Side-chain swaps in a minibinder against the penicillinase repressor

The surface we are looking at is the helical C-terminal end of the penicillinase repressor from Actinomycetota, a strip of hydrophobic side chains bordered by charged ones. Our starting point was an 82-residue, four-helix minibinder covering it.

Target sequence: MAGRPKKTHSGLAPLESAVMDVVWARAAPLSVRQVLDDLNSRRPEPFAYTTVMTVMNRLVAKGVLHRSGAARRYQYEATASDAAAIATREVIQTHGDAAIAHFVSEAKADPDLLRRLRALLDEETR

Starting binder: SNMTFAEAAAKVMKLVKDETEENIEELKRIIRKVKKSEEGRALLRKLKKLLDESEAAGYQSEEIAEEILLILVAIYTYAMNN

Predicted starting complex, target first:
């Protein structure tokens, strides 16, 4: 009786985990409608479109999904492997807010910080 | 890896802000390691795109700076776990 692991991935809310399961299983960019239809295919009480859209855009804001295209026709795909995405999400939930605020403040106070980072990245990825 | 986001963010911040020879070489080592896989190259492409967007906003966009840190931590974590 090797049951499935808990459906909730560490660091993701239940609906967020369900969305990511759909995205990882499809291995191709997906619209909100496509994710919604998949999620609702086995449910007696379907999720609303706007509920799923909001969750997917939250996952974009957190860097777990990448969104491309134009409004009303956006496509979404996972930004990294399962392990990296889950680890990043879990770490943010622990103590992320203060670290983010600190970095944002430093980057605004010193524009050369990001400029130098870009130059280094360009040099190493030629 | 058992490193928290706050710990990884602090390490990344130090590497990017403190321009010692050691920190610059460590950033180069991380980038060289990460670029060896398609997954890592996707992270680096996203970082480049976000840096371009930040420059276009005069480096004053808080939302873009937040996204940059999130990607930097993902890159750092990827390098430590692979």
């Amino acid at each position: 009786m090797a049951g499935r692991p808990k459906k909730t991935h560490s660091g993701l809310a239940p609906l967020e985990s369900a969305v990511m399961d759909v995205v990882w299983a499809r291995a191709a960019p997906l619209s909100v409608r496509q994710v919604l239809d998949d999620l609702n295919s086995r449910r007696p009480e379907p999720f609303a479109y706007t509920t799923v859209m909001t969750v997917m855009n939250r996952l974009v804001a957190k860097g777990v999904l990448h969104r491309s295209g134009a409004a009303r026709r956006y496509q979404y795909e996972a930004t990294a492997s399962d392990a990296a995405a889950i680890a990043t999400r879990e770490v943010i939930q622990t103590h992320g807010d203060a670290a983010i605020a600190h970095f944002v403040s430093e980057a605004k106070a010193d524009p050369d910080l990001l400029r130098r980072l870009r130059a280094l990245l360009d040099e190493e990825t030629r | 890896s058992n490193m928290t986001f706050a710990e990884a963010a602090a390490k990344v911040m130090k590497l990017v802000k403190d321009e010692t020879e050691e920190n610059i070489e460590e950033l180069k080592r991380i980038i060289r390691k990460v670029k060896k896989s398609e997954e890592g190259r996707a992270l680096l492409r996203k970082l480049k795109k976000l840096l371009d967007e930040s420059e276009a906003a005069g480096y004053q966009s808080e939302e873009i700076a937040e996204e940059i840190l999130l990607i930097l931590v993902a890159i750092y974590t990827y390098a430590m776990n692979n």

The binder began against the target's Ile100, Phe103, Val104, Leu113, Leu114, Leu117, Leu120 and Leu121, with salt bridges around the rim. Below, swapped positions belong to the binder, and residues numbered above 82 to the target. Each variant was built on the incumbent, the best design so far, and compared with it. Every structure and binding effect here was computed, and none was measured.

Variant 1. Applied to the starting design, V16I+L70E was predicted to be binding-neutral. In helix 1, the larger Ile16 kept valine's contact with target Leu113, added Leu117 and made a backbone hydrogen bond to Arg116. In helix 4, Glu70 gave up a faint touch on Ile100. The extra contacts brought no net benefit, and neither swap was kept.

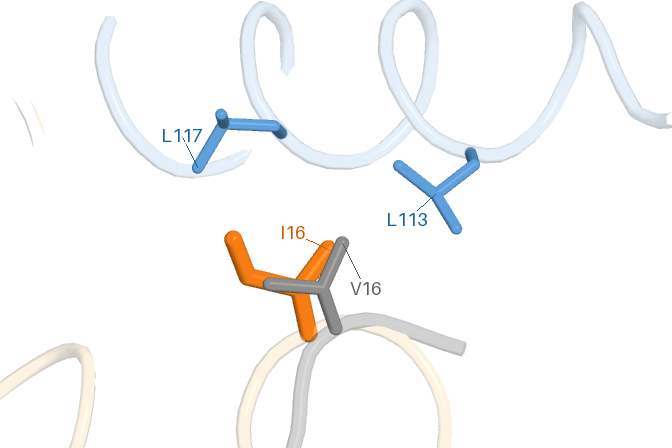
V16I beside target Leu113 and Leu117, with the old side chain gray, the new one orange and target residues blue. Each close-up shows one of several predicted models, with close polar atoms joined by dashes; the text follows the consensus of the predictions, so the two can differ.

Variant 2. The prediction for K46I+A65W+L70Q was affinity-reducing. In helix 4, Ala65 had rested on target Val104; tryptophan also reached Ala107, Lys108 and Leu114, but binder Ile68 lost Phe103. The bulky ring may have crowded the interface. Position 46 stayed out of contact, and 70 remained marginal.

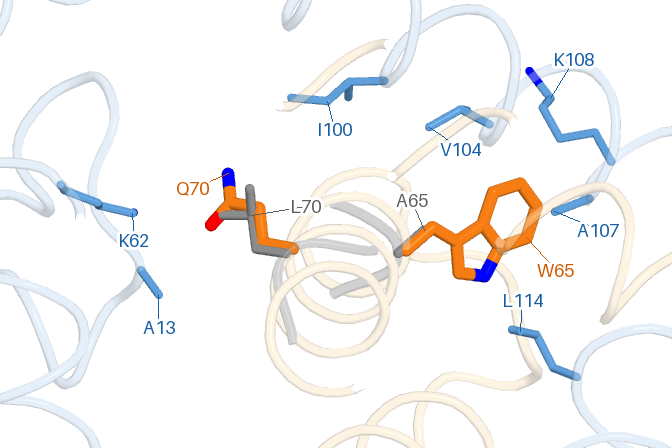
A65W+L70Q with target Ile100, Val104, Ala107, Lys108 and Leu114.

Variant 3. In mutant M13E+S54F, modelled binding was enhanced, and this became the incumbent. In helix 3, Ser54 had only grazed target Leu114; phenylalanine settled against both Leu114 and Ala107, while binder Tyr59 lost Leu114. Glu13 kept only Phe103 of methionine's contacts with His102, Phe103 and Glu106. Covering a hydrophobic patch with a ring is the likelier explanation, though the swaps came together.

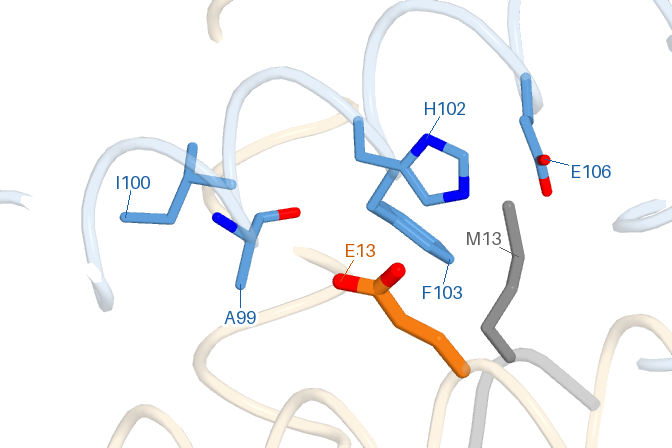
M13E near target His102, Phe103 and Glu106.

Variant 4. With K17Y+L51E+F54A, the binder was predicted to bind far less tightly, and no reliable pose emerged. Binder Lys17 had lain against Glu106 and Leu113, Leu51 against Leu114, Leu117 and Arg118, and Phe54 against Ala107 and Leu114. Putting a charge into that hydrophobic patch while removing the ring was plausibly costly, but there were no new contacts to inspect.

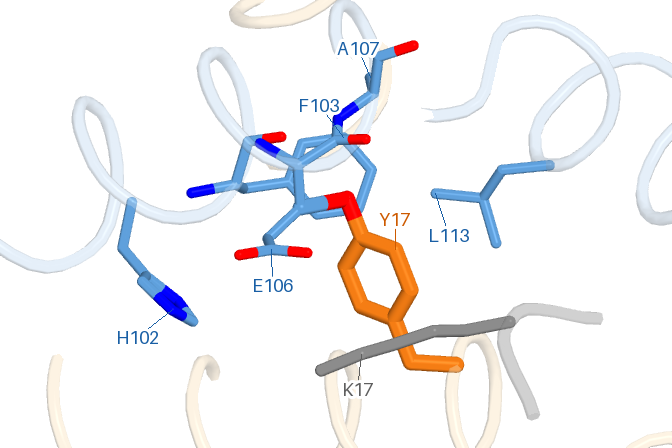
K17Y near target His102, Phe103, Glu106, Ala107 and Leu113.

Variant 5. Applied to the incumbent, D52S+L72E disfavored predicted binding. Ser52 reduced a salt bridge with target Arg118 to a hydrogen bond. Leu72, in helix 4, had nestled against Phe103 and Leu117, which glutamate hardly reached, and binder Ile68 lost Leu114. A carboxylate probably suited these nonpolar neighbors poorly.

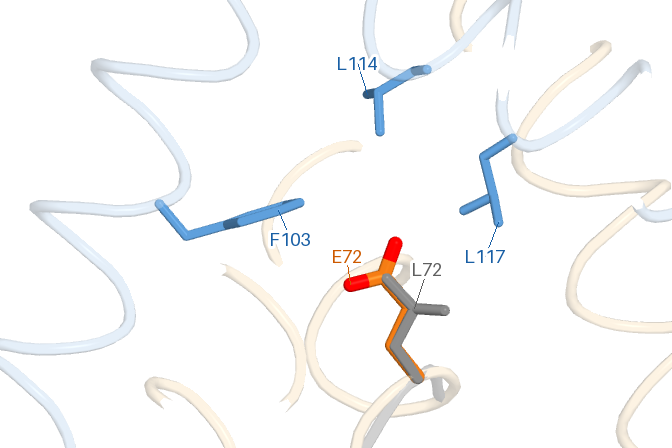
L72E with target Phe103, Leu114 and Leu117.

Variant 6. F5Y+L69F came out as affinity-neutral in the calculation. Binder Phe5 had covered Gly96 and Ile100, whereas tyrosine only brushed Ile100. Phe69 kept leucine's hold on Ile100 and Phe103 and added Ala99. Gains and losses may have cancelled, and the incumbent stayed.

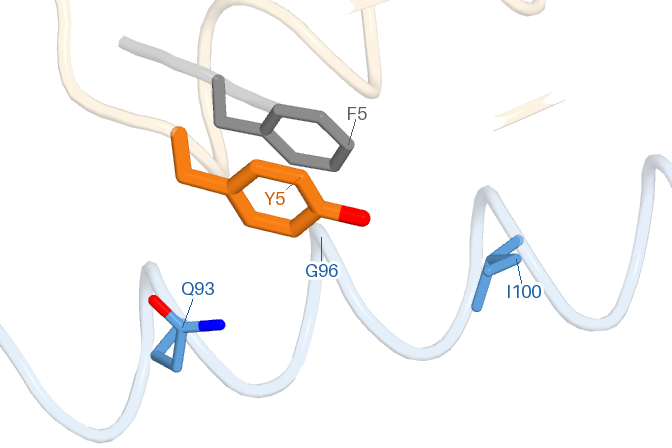
F5Y near target Gln93, Gly96 and Ile100.

Variant 7. Mutant K11E+D18M+Y59G showed enhanced predicted binding and took over as incumbent. In the first loop, Asp18 had made no lasting contact; methionine lay across target Arg116, Leu117 and Leu120. Gly59 gave up tyrosine's contact with Pro111 and hydrogen bond to Arg115, binder Glu19 lost its salt bridge to Arg116, and position 11 stayed clear of the target. The new hydrophobic packing may have outweighed those losses, though it was not tested alone.

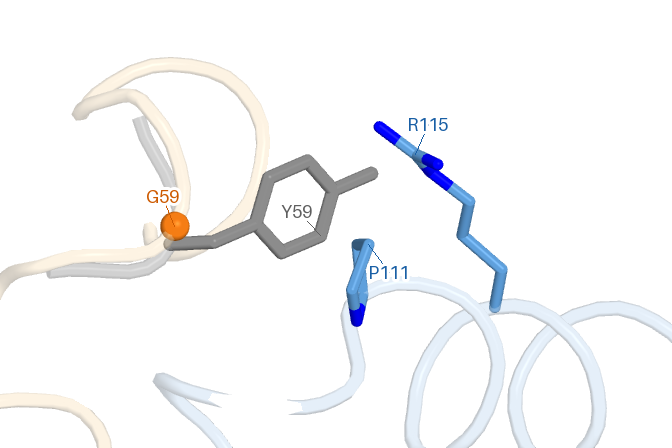
Y59G with target Pro111 and Arg115.

Variant 8. With E67K+V73I, the modelled binder appeared to bind about as tightly. Neither helix 4 position engaged the target before or after, which may explain why even a charge reversal passed unnoticed. Neither swap was retained.

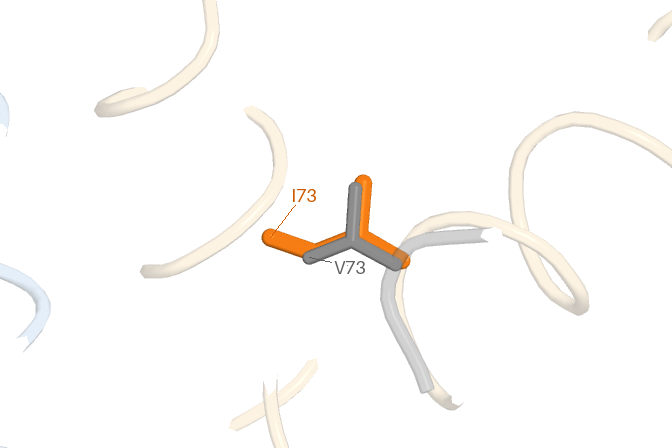
V73I, with no target residue close enough to draw.

Variant 9. Applied to the incumbent, E13F+K17N+K48Y was predicted to disfavor binding. Phe13 lay against target His102, Phe103 and Glu106, escaping glutamate's like-charge pairing with Glu106 but losing its hydrogen bond to His102. Asn17 dropped the salt bridge to Glu106. Tyr48 added hydrogen bonds to Asp122 and the Leu121 backbone, while binder Leu51 lost Leu117. The new bonds apparently did not repay the losses.

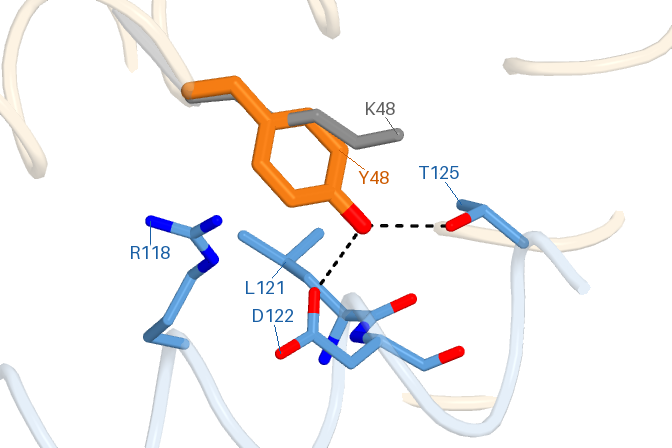
K48Y with target Arg118, Leu121, Asp122 and Thr125.

Variant 10. The computed verdict on A8K+N23D was affinity-neutral. These positions, in helices 1 and 2, had no sustained contact with the target, and adding charges created none. The incumbent stood.

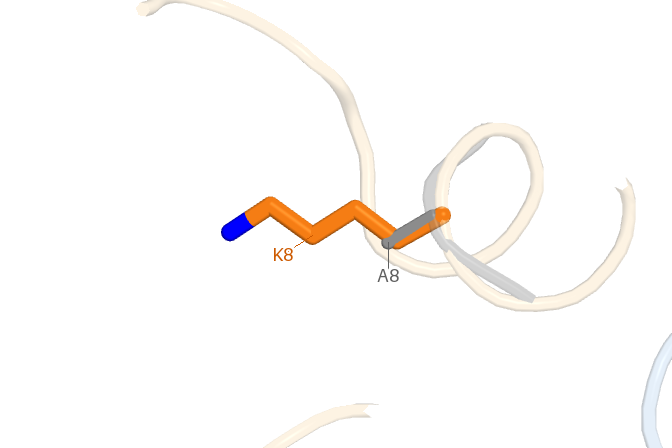
A8K, with no target residue within drawing range.

Variant 11. In mutant R32Y+F54Q+L69W, predicted binding was greatly diminished. Tyr32 lost the salt bridge to target Glu124, and Gln54 left Ala107 and scarcely met Leu114. Trp69 added Ala99 to Ile100 and Phe103, as phenylalanine had, but the pose shifted and binder Phe5 came off Ile100. The lost anchors, the extra bulk or both could have been responsible.

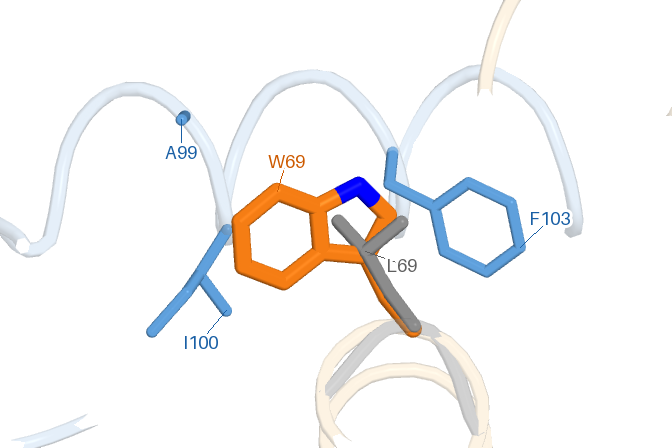
L69W with target Ala99, Ile100 and Phe103.

Variant 12. With L27V+F54V+Q60K, the binder was expected to bind less tightly. Val27 still met target Leu120, but Val54 held only Leu114, losing Ala107. In the last loop, Lys60 gave up glutamine's hydrogen bond to the Lys108 backbone, and binder Val16 lost Leu113 and Leu117. Hydrophobic character at 54 may not suffice without a ring's reach.

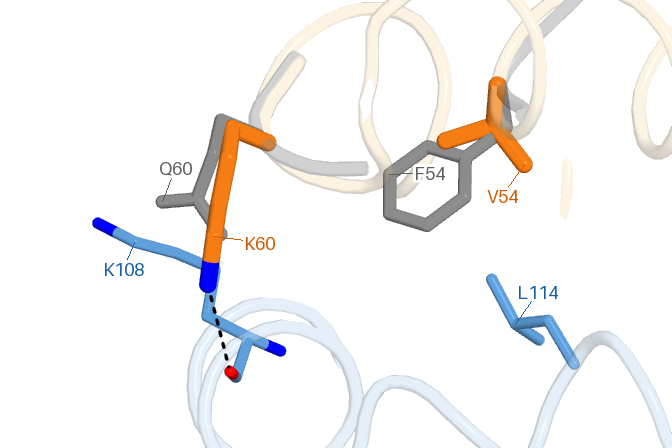
F54V+Q60K with target Lys108 and Leu114.

Variant 13. Applied to the incumbent, A8K+N23D+E38K favored predicted binding, and all three swaps were carried forward. The first two had been neutral in variant 10, which points to E38K in helix 3, at least in their company. None touched the target steadily before or after, so the contacts do not explain the gain.

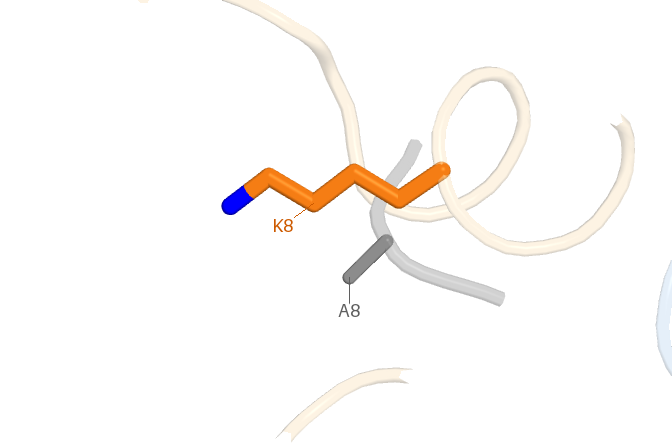
A8K, with no target residue near enough to show.

Variant 14. L47R+E62D+L72I was predicted to be strongly affinity-reducing, and yielded no trustworthy pose. Binder Leu47 had rested on Leu121, and Leu72 on Phe103 and Leu117; Glu62 had lain on Val104 and formed a salt bridge with Lys108. A charge on a hydrophobic contact, a shorter acid and altered branching could each have hurt.

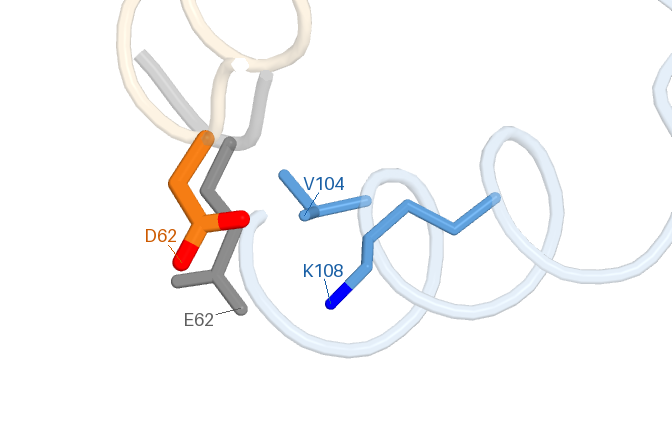
E62D with target Val104 and Lys108, the variant laid onto the earlier pose.

Variant 15. For mutant I31K+Q60E, computed binding was sharply diminished. In helix 2, Ile31 had sat against target Leu120, Leu121 and Glu124. Lysine instead hydrogen-bonded to the backbone of Leu120, Leu121 and Glu123, and binder Lys28 lost its packing. Glu60 lost the hydrogen bond to Lys108, despite bringing the opposite charge. Polar bonds seemed a poor substitute for covering the target's leucines.

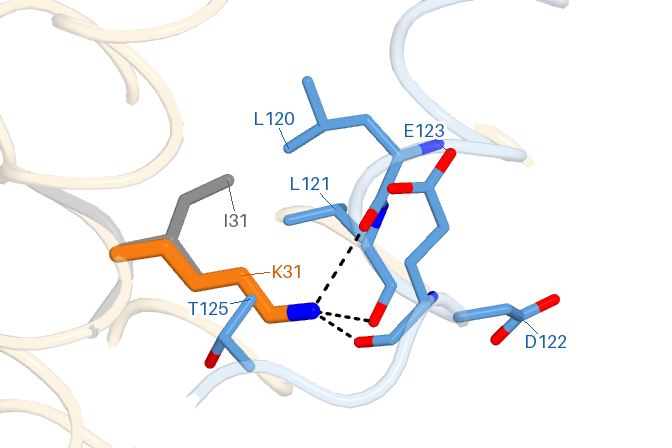
I31K with target Leu120, Leu121, Asp122, Glu123 and Thr125.

Variant 16. With E13M+F54A+E66G, the modelled binder appeared to bind much less tightly, and its pose moved. Met13 regained its original packing on His102, Phe103 and Glu106, but Ala54 hardly reached Leu114, and Gly66 largely let go of Ile100. Losing the ring again accompanied a decline, although glycine may also have loosened helix 4.

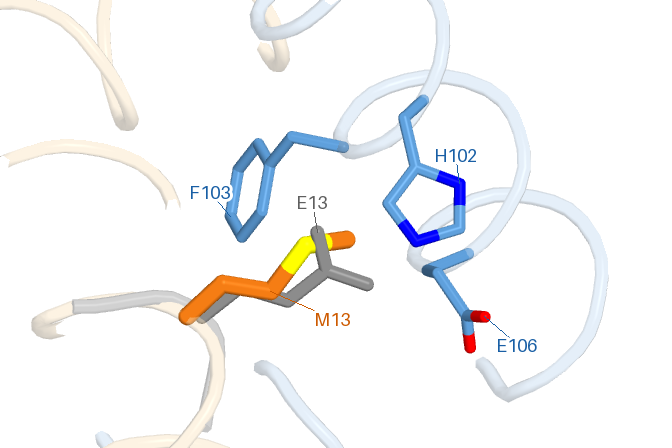
E13M with target His102, Phe103 and Glu106.

Variant 17. Applied to the incumbent, A65T+L70Y disfavored binding in the model. Thr65 added target Phe103 to Val104, and Tyr70 gained Ile100, but binder Lys17 lost its packing on Glu106 and its backbone bond to Arg116. As in variant 2, enlarging position 65 may have disturbed the fit, though position 70 changed both times.

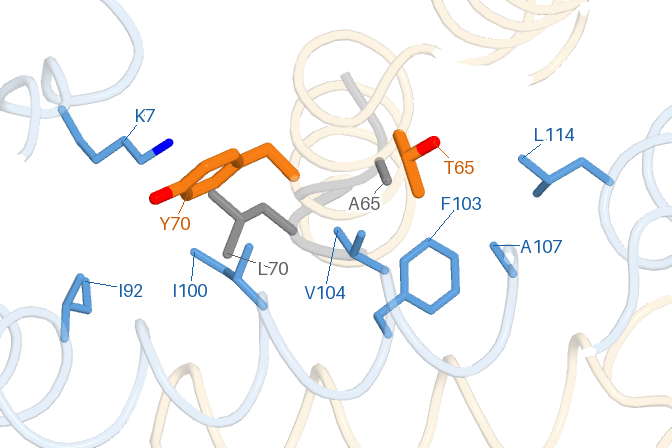
A65T+L70Y with target Ile92, Ile100, Phe103, Val104, Ala107 and Leu114.

Variant 18. The prediction for M18I+L47E was affinity-reducing. Ile18 lost methionine's contacts with target Leu117 and Leu120 and only skimmed Arg116, suggesting that a long, flexible chain was needed to reach them. Glu47 still met Leu121, but placed a charge against that hydrophobic side chain.

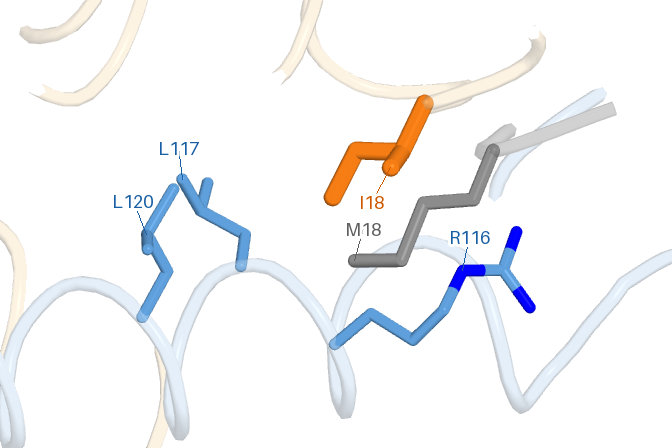
M18I with target Arg116, Leu117 and Leu120.

Variant 19. In mutant L51V+L69R, predicted binding was greatly diminished. The shorter Val51 kept target Leu114 and Arg118 but lost Leu117. Arg69 kept Phe103 but lost Ile100, and binder Phe5 came away from Gly96 and Ile100. A new salt bridge from binder Lys48 to Asp122 apparently could not offset the thinner hydrophobic packing.

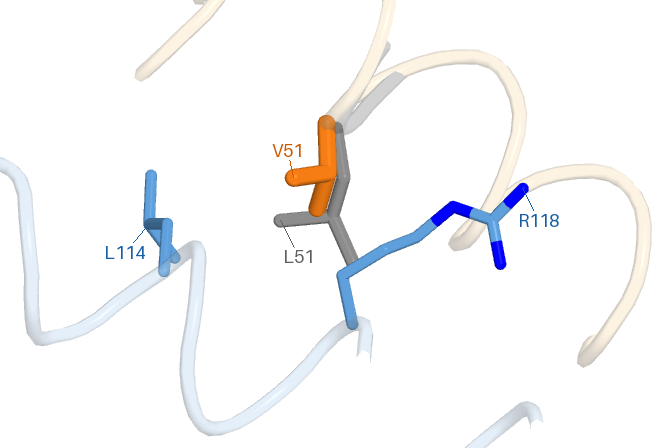
L51V with target Leu114 and Arg118.

The best design overall was variant 13, carrying A8K+K11E+M13E+D18M+N23D+E38K+S54F+Y59G. It was predicted to bind far better than the start, with a confidently modelled interface.

Final binder: SNMTFAEKAAEVEKLVKMETEEDIEELKRIIRKVKKSKEGRALLRKLKKLLDEFEAAGGQSEEIAEEILLILVAIYTYAMNN

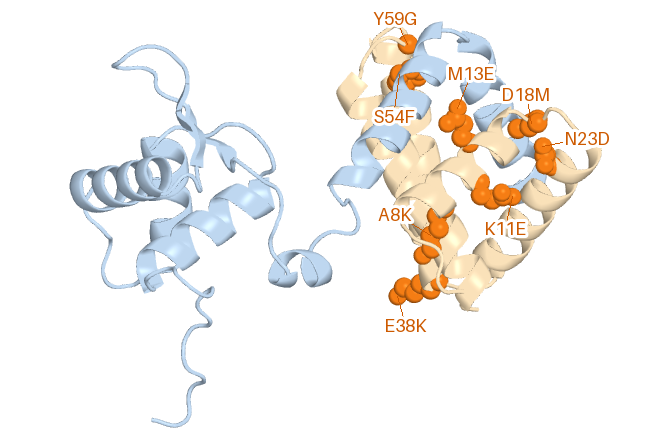
The final complex, with the target pale blue, the binder pale orange and side chains that differ from the start as orange spheres.

So what does this target want? Since swaps came in groups, the lessons are inferences. The predictions favored continuous hydrophobic cover from the binder: Phe5 and Leu69 on Ile100, Ile68 and Leu72 on Phe103, Leu51 on Leu114 and Leu117, and Ile31 and Leu47 on Leu121. They favored an aromatic ring at 54, spanning Ala107 and Leu114, a long hydrophobic chain at 18, reaching Leu117 and Leu120, and a small alanine at 65.

At the rim, the preferred design paired binder Lys17 with Glu106, Arg32 with Glu124, Asp52 with Arg118, Glu55 with Arg115 and Glu62 with Lys108. It also kept hydrogen bonds from Glu13 to His102 and from Gln60 to the Lys108 backbone.

The predictions went against variants that put charges at binder positions 31, 47, 51, 69 or 72, shrank 54 or enlarged 65. Additional contacts often brought no predicted gain when existing packing was lost in exchange.